The target is a RimJ/RimL family protein N-acetyltransferase from Tumebacillus.

Target sequence: MIRPLTPADAASYWELRLQMLQAHPEAFSDSYEEALQRPNPIEIFEKRFAPSPTSFTLGAFTDNDQLVGVVTIVREQSQKLAHKANLYAMYVAPAARAKGYAQDLIRAAVAKVQTDLPGVEQINLTVTASNTAARTLYTKLGFQTYGHEARAIRVGDTFYDDDHMVLKLPH

Starting binder: SRSSADYAGAPEPVREFLRELERSDDSPESAARLIERLDRVLVEGVSLADHKLMLRFVRERSKSPELERAAQSAVNDWQ

A model of the two together, with the target as the first chain:
């Protein structure tokens, strides 16, 4: 089941977010160590998941109501940029992979942009260039690469590149 | 240099933070007060764009590594 997260989901989201930051330090600019030191994380995400005219987070839930995947959409708010939205914080827990949750989350996010964010003409994202599975999925769903950022993130002595991708929405 | 007109359309908690930043020196006491104010902005639920605006001004106006880390962390929480 895919649905928008609400303030009641903040604790479950925070647990999943810590998992994703620990598992994929190359994919996110936030760090697990800094997140552990974050004061009031539940209160922050309770506010984040209150209704908003410009952003939402979708969750994927198992039949047991366990949150196992997430994706966040944020519309650009400057008037010159408001035709764009960004896709952030995409993650599916390992035990829930290969069951279609990632594809369902992205499709639901795109559909919700088209219904709830009128005037958005494109969705932008970045993805670790070496993450072939994610890049293949985004390409299958209509995203196209328009840029490559060398040395986008450093983890220890290793640098990781990002691809910049865009989905243009039908008018 | 930069004036309050650059952020006149921002929510009041963001404008309050930026006004205090413009008045502040680089003392540890001023940085600590700004970090406390920033933590209050976080729980007010302002947008990612507002956090990016605050980070930009912090980078332009302050030499405090602690304040810059706090402002950067608020942006990273979205991504």
């Amino acid at each position: 089941m895919i649905r928008p997260l609400t303030p009641a989901d903040a604790a479950s989201y925070w647990e999943l977010r810590l998992q994703m930051l620990q598992a994929h330090p190359e994919a996110f600019s936030d760090s697990y160590e800094e997140a552990l030191q974050r004061p009031n994380p539940i209160e922050i995400f309770e506010k984040r998941f209150a209704p908003s005219p410009t952003s939402f987070t979708l969750g994927a839930f198992t039949d047991n109501d366990q949150l196992v995947g997430v994706v966040t959409i944020v519309r650009e708010q400057s008037q010159k940029l408001a035709h764009k939205a960004n896709l952030y914080a995409m993650y599916v827990a390992p035990a829930a992979r290969a069951k279609g949750y990632a594809q369902d989350l992205i499709r639901a996010a795109v559909a919700k942009v088209q219904t709830d964010l009128p005037g958005v003409e494109q969705i932008n994202l970045t993805v670790t260039a070496s993450n072939t599975a994610a890049r293949t999925l985004y390409t299958k769903l209509g995203f196209q690469t328009y840029g490559h950022e060398a040395r986008a993130i450093r983890v220890g002595d290793t640098f990781y590149d990002d691809d910049h991708m865009v989905l243009k929405l039908p008018h | 240099s930069r004036s309050s007109a650059d952020y006149a359309g921002a929510p009041e908690p963001v404008r309050e933070f930026l006004r205090e930043l413009e008045r502040s020196d680089d003392s540890p006491e001023s940085a600590a007060r700004l970090i406390e104010r920033l933590d209050r902005v976080l729980v007010e639920g302002v947008s990612l764009a507002d956090h990016k605006l605050m980070l930009r001004f912090v980078r332009e106006r302050s030499k405090s590594p602690e304040l810059e880390r706090a402002a950067q962390s608020a942006v990273n929480d979205w991504q």

The structures here are computed, not measured, so read every effect on binding as a prediction.

## Step 1: D77P

The binder's D77, in helix 4, hydrogen-bonds through its backbone to target R17 and R48 and forms a salt bridge with R38, but lies near the target's like-charged D30. Is D77P predicted to bind worse than its parent, the best design so far?

Yes, it is worse, and it is dropped. The model cannot place the variant reliably. Proline lacks an amide hydrogen and probably distorts the helix that presents these backbone bonds.

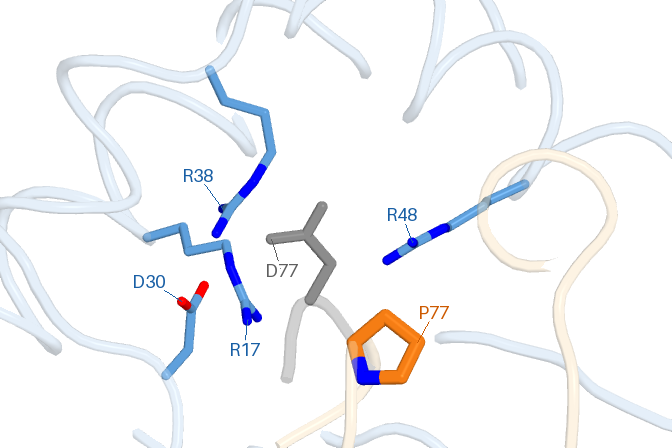
D77P among target R17, D30, R38 and R48, with the old side chain gray, the new one orange and target residues blue. In every panel, a dashed line is a polar contact in that particular model; only those that persist from model to model count as bonds in the text.

## Step 2: Q79I

The binder's last residue, Q79, rests against target Y88. Q79I and the parent are predicted to bind about equally: true or false?

False; the variant binds better in the model and becomes the parent. I79 keeps the Y88 contact and adds a backbone hydrogen bond to target R17. A nonpolar side chain probably suits the aromatic ring and helps settle the chain end.

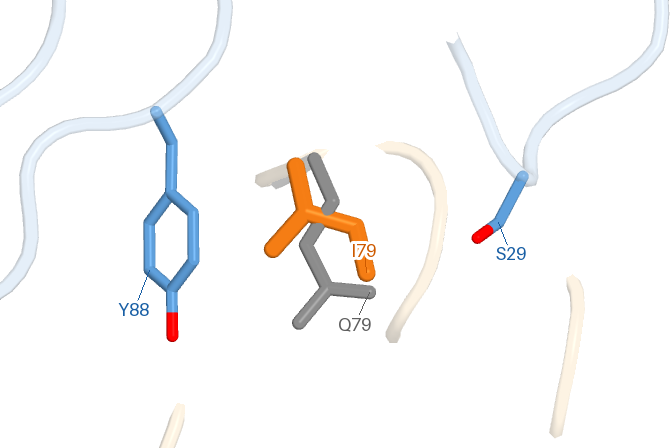
Q79I beside target S29 and Y88.

## Step 3: G45W and R69W

The binder's loop residue G45 grazes target K47, and its R69, in helix 4, grazes target E34. Is making both tryptophan expected to increase affinity?

No; a large decrease is expected, and the parent stays. No dependable bound structure emerges. Large rings may crowd the rim of the interface, or the loop may need glycine's flexibility, but the two effects cannot be separated.

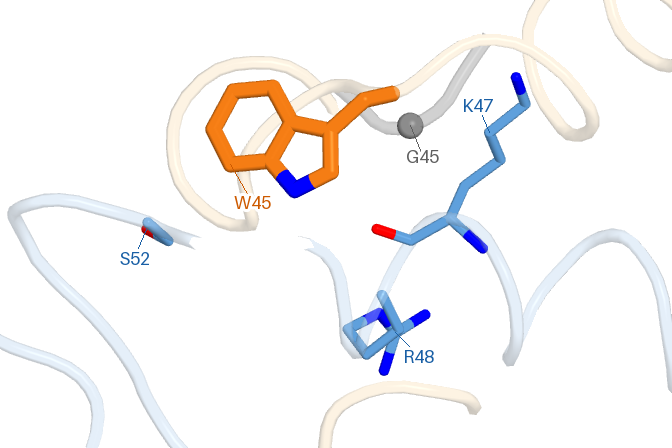
G45W near target K47, R48 and S52.

## Step 4: A49D

The binder's A49, in helix 3, sits against target Q77. Would A49D hurt the predicted grip?

No, binding should hold steady, and the parent keeps its alanine. D49 still touches Q77 and now hydrogen-bonds to its backbone, but it also brings a negative charge near target E76. The gain and the repulsion may cancel.

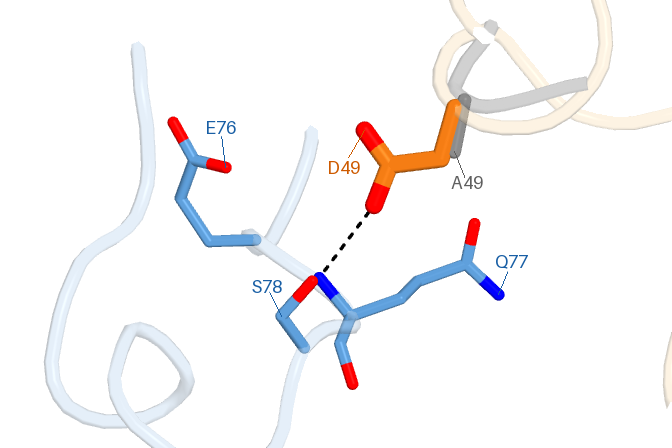
A49D by target E76, Q77 and S78.

## Step 5: W78V

In helix 4, the binder's W78 lies against target R48 and V74. Is W78V worse at binding in the model?

Yes, far worse, so tryptophan stays. The variant's position on the target becomes uncertain. A broad indole can cover both an arginine side chain and a nonpolar neighbor, and valine is probably too small to do so.

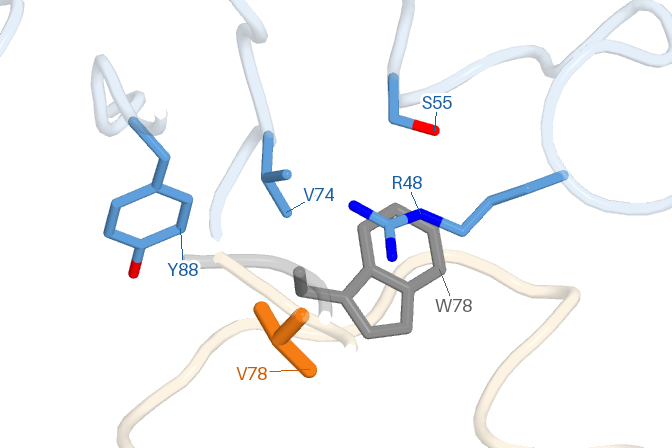
W78V among target R48, S55, V74 and Y88.

## Step 6: A49L

The binder's A49 still touches target Q77. Suppose someone claims that A49L leaves predicted binding about the same. Is that true?

No; the variant is predicted to bind worse and is set aside, with no convincing placement on the target. Since aspartate is tolerated, this polar target loop may accept a compact side chain more readily than a larger, greasy one.

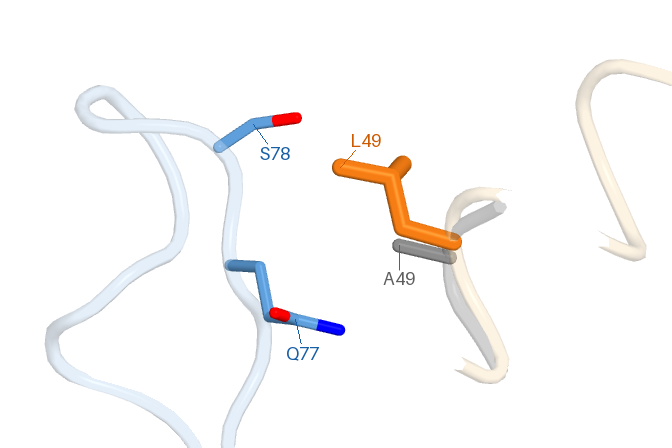
A49L next to target Q77 and S78.

## Step 7: R69G

The binder's R69 only brushes target E34. Should R69G raise the computed affinity?

No; a decrease is expected, and arginine is kept. The model finds no trustworthy complex. So light a contact hardly explains this, but glycine may loosen helix 4 as well as removing a charge that complements E34.

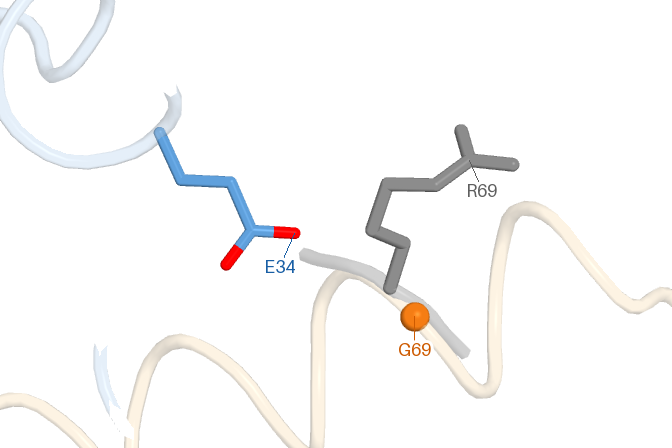
R69G near target E34.

## Step 8: L42V and G45Q

The binder's L42, in helix 2, leans on target I44, while its G45 skims target K47. Would L42V with G45Q weaken the modeled hold?

Yes, it would, and neither is adopted. V42 still meets I44, and Q45 makes only glancing contact with target K47, A50 and P51. Elsewhere, binder S73 loses its hydrogen bond to target R38. The binder may have shifted, through either change or both.

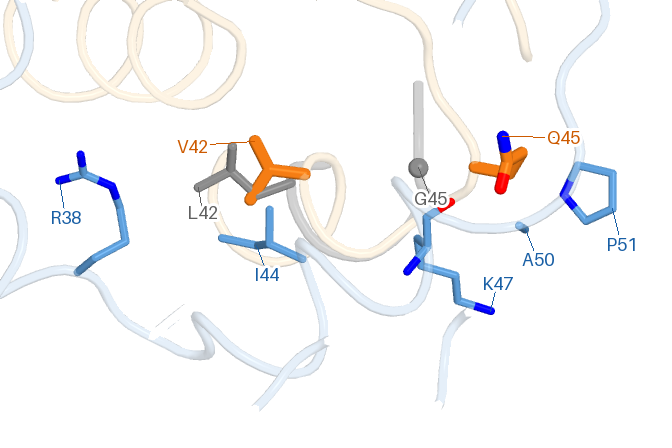
L42V and G45Q with target R38, I44, K47, A50 and P51.

## Step 9: I79R

The binder's I79 touches target Y88 and bonds through its backbone to R17. Is I79R predicted to be a poorer binder than the parent?

Yes, much poorer, so isoleucine stays. No binding mode is clearly supported. Arginine probably fits badly because it replaces nonpolar contact with a positive charge close to the target's own R17.

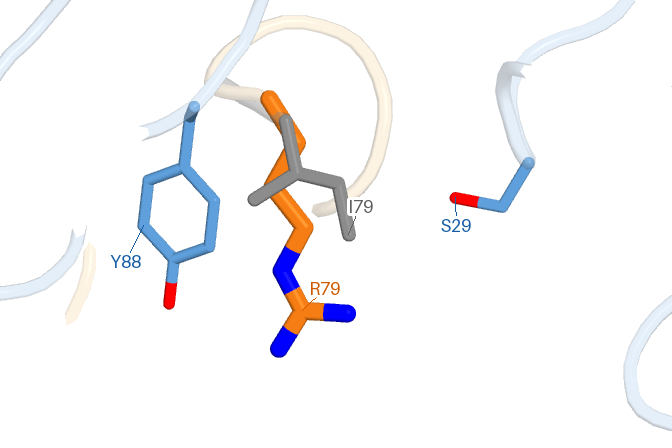
I79R beside target S29 and Y88.

## Step 10: G45L and R69I

The binder's G45 and R69 lightly touch target K47 and E34, respectively. True or false: G45L with R69I matches the parent's predicted binding?

False; the model has it binding worse, and the parent stands. L45 finds no lasting partner, and I69 just grazes E34. Binder V46 gains contact with target K47, but binder S47 and S73 lose their hydrogen bonds to target Q77 and R38. Those losses probably outweigh the gain, though neither change can be singled out.

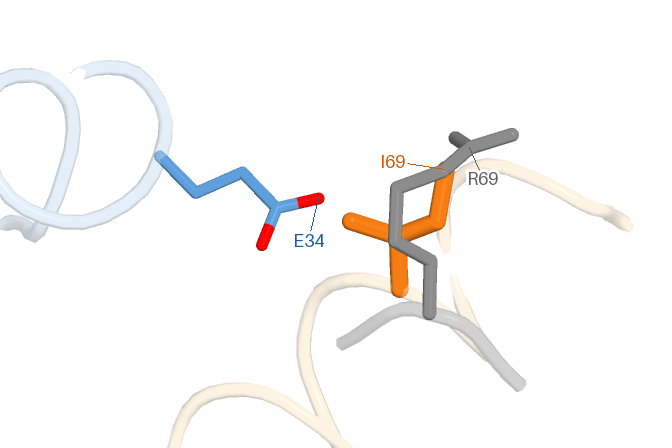
R69I near target E34.

## Step 11: N76I and I79V

The binder's N76, in helix 4, touches target S29 and D30 and hydrogen-bonds to the S29 backbone. Both it and binder I79, which lies on target Y88, make backbone bonds to target R17. Is N76I with I79V expected to tighten binding?

No; a steep drop is expected, and both are discarded. The complex cannot be modeled with confidence. Isoleucine lacks asparagine's hydrogen-bonding amide, and valine offers Y88 less surface, so either could be responsible.

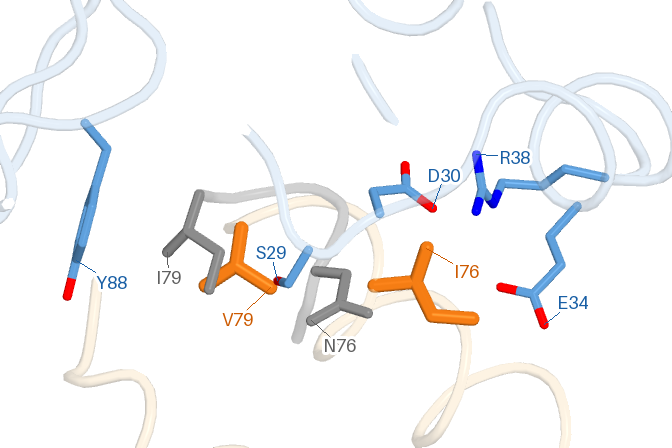
N76I and I79V among target S29, D30, E34, R38 and Y88.

## Step 12: A49D and I79M

The binder's A49 rests on target Q77, and its I79 contacts target Y88 and R17. Would A49D together with I79M hurt the predicted grip?

No, it would improve it, and both pass into the new parent. D49 again bonds to the Q77 backbone near target E76, while M79 retains the Y88 contact and the backbone bond to R17. Because A49D alone is neutral on the same parent, methionine is the likelier source of the gain. The contacts do not show why, though its flexible chain may fit the ring better.

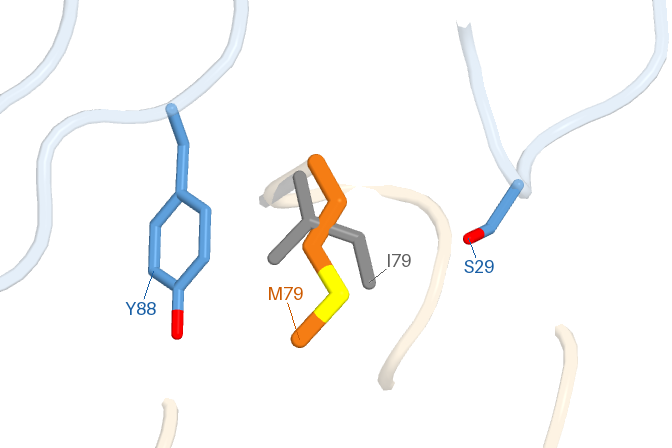
I79M beside target S29 and Y88.

## Step 13: D49K

The binder's D49 touches target Q77 and bonds to its backbone, close to the negative E76. Does D49K bind worse in the model?

Yes, far worse, and aspartate remains. The variant has no reliable docked position, although lysine could in principle pair with E76. With alanine and aspartate accepted but leucine and lysine disfavored, size probably matters more than charge pairing here.

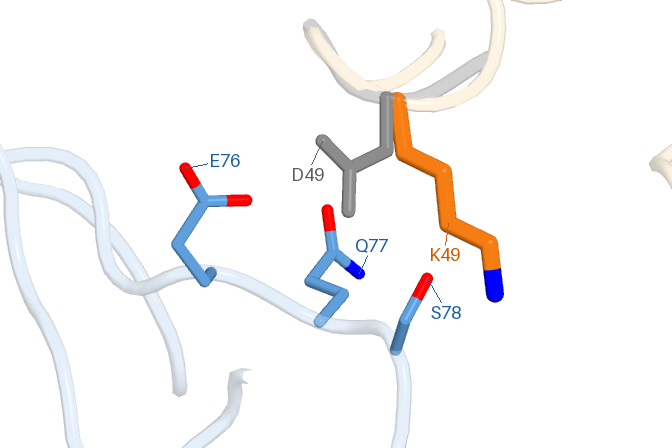
D49K by target E76, Q77 and S78.

## Step 14: L42I

The binder's L42 makes nonpolar contact with target I44. Is it true that its isomer, in L42I, gives about the same predicted binding?

No; the variant is predicted to bind worse and is not kept. I42 still reaches I44, but binder D39 loses contact with target P39. Branching next to the backbone may nudge helix 2, which would also fit the result for the valine-containing pair in step 8.

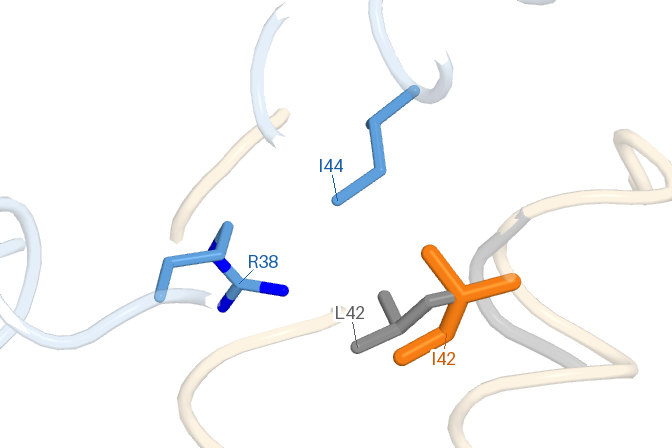
L42I near target R38 and I44.

## Step 15: S73E

The binder's S73, in helix 4, hydrogen-bonds to target R38. Is S73E expected to increase affinity?

No; a large decrease is expected, so serine stays. The model no longer settles on a bound arrangement. Glutamate could form a salt bridge with arginine, but it may be too long for a spot where the helix approaches the target closely.

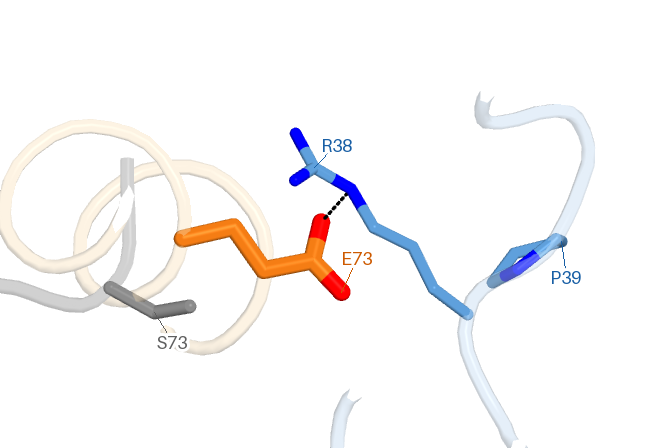
S73E beside target R38 and P39.

## Step 16: E44Q

The binder's E44, in helix 2, makes only faint contact with target K47. Would E44Q loosen the computed grip?

Yes, it would weaken it greatly, and glutamate is retained. Q44 touches K47 just as faintly, while binder M79 loses its backbone bond to target R17. Attraction to the positive K47 may matter, but the local contacts do not explain so large an effect.

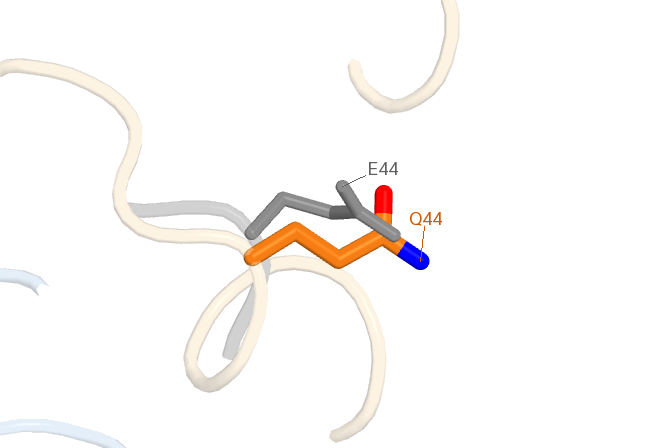
E44Q, with no target residue close enough to be drawn.

## Step 17: D77S

In the current parent, binder D77 lies against target R38, forms salt bridges with R38 and R48, and bonds through its backbone to R17, with target D30 nearby. Is D77S predicted to bind worse?

No, it is far better, and it is carried forward. S77 stays against R38, makes backbone bonds to R17 and R48, and adds a further hydrogen bond to R48. Binder N76 also gains one to target E34. Serine probably relieves the repulsion from D30 while, unlike proline, preserving the backbone's shape and bonding.

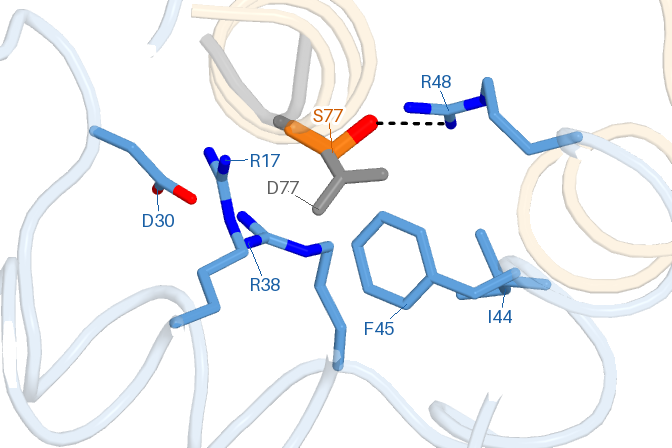
D77S among target R17, D30, R38, I44, F45 and R48.

## What the predictions favor

The best design carries A49D, D77S and Q79M. It has a confidently modeled interface and is predicted to bind far better than the start.

Final binder: SRSSADYAGAPEPVREFLRELERSDDSPESAARLIERLDRVLVEGVSLDDHKLMLRFVRERSKSPELERAAQSAVNSWM

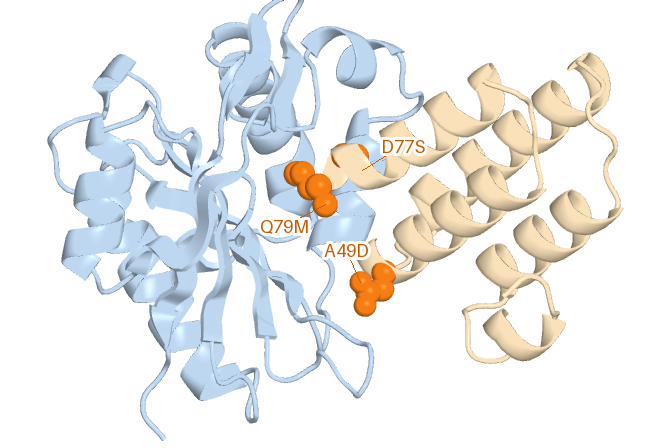
The whole final complex, with the target pale blue, the binder pale orange and side chains that differ from the start as orange spheres.

The binder's C-terminal end carries much of the interface. The predictions favor small, uncharged, polar serines at 73 and 77, facing target R38 and R48, and a large aromatic at 78 against target R48 and V74. Position 79 does best with a nonpolar side chain, methionine or isoleucine, on target Y88. Binder N76 supplies polar contacts, and the backbone here should remain able to bond to target R17.

Elsewhere, the favored binder has leucine at 42 against target I44, and a compact alanine or aspartate at 49 by target Q77. Its V43, S47 and L48 also make contacts but are untested. E44 and R69 are worth keeping despite their light contacts, as perhaps is G45, which is only ever changed alongside another residue.

The models argue against proline at 77, glycine at 69, a small side chain at 78, arginine at 79, branching next to the backbone at 42, and longer side chains at 49 or 73, even when their charge seems to complement the target.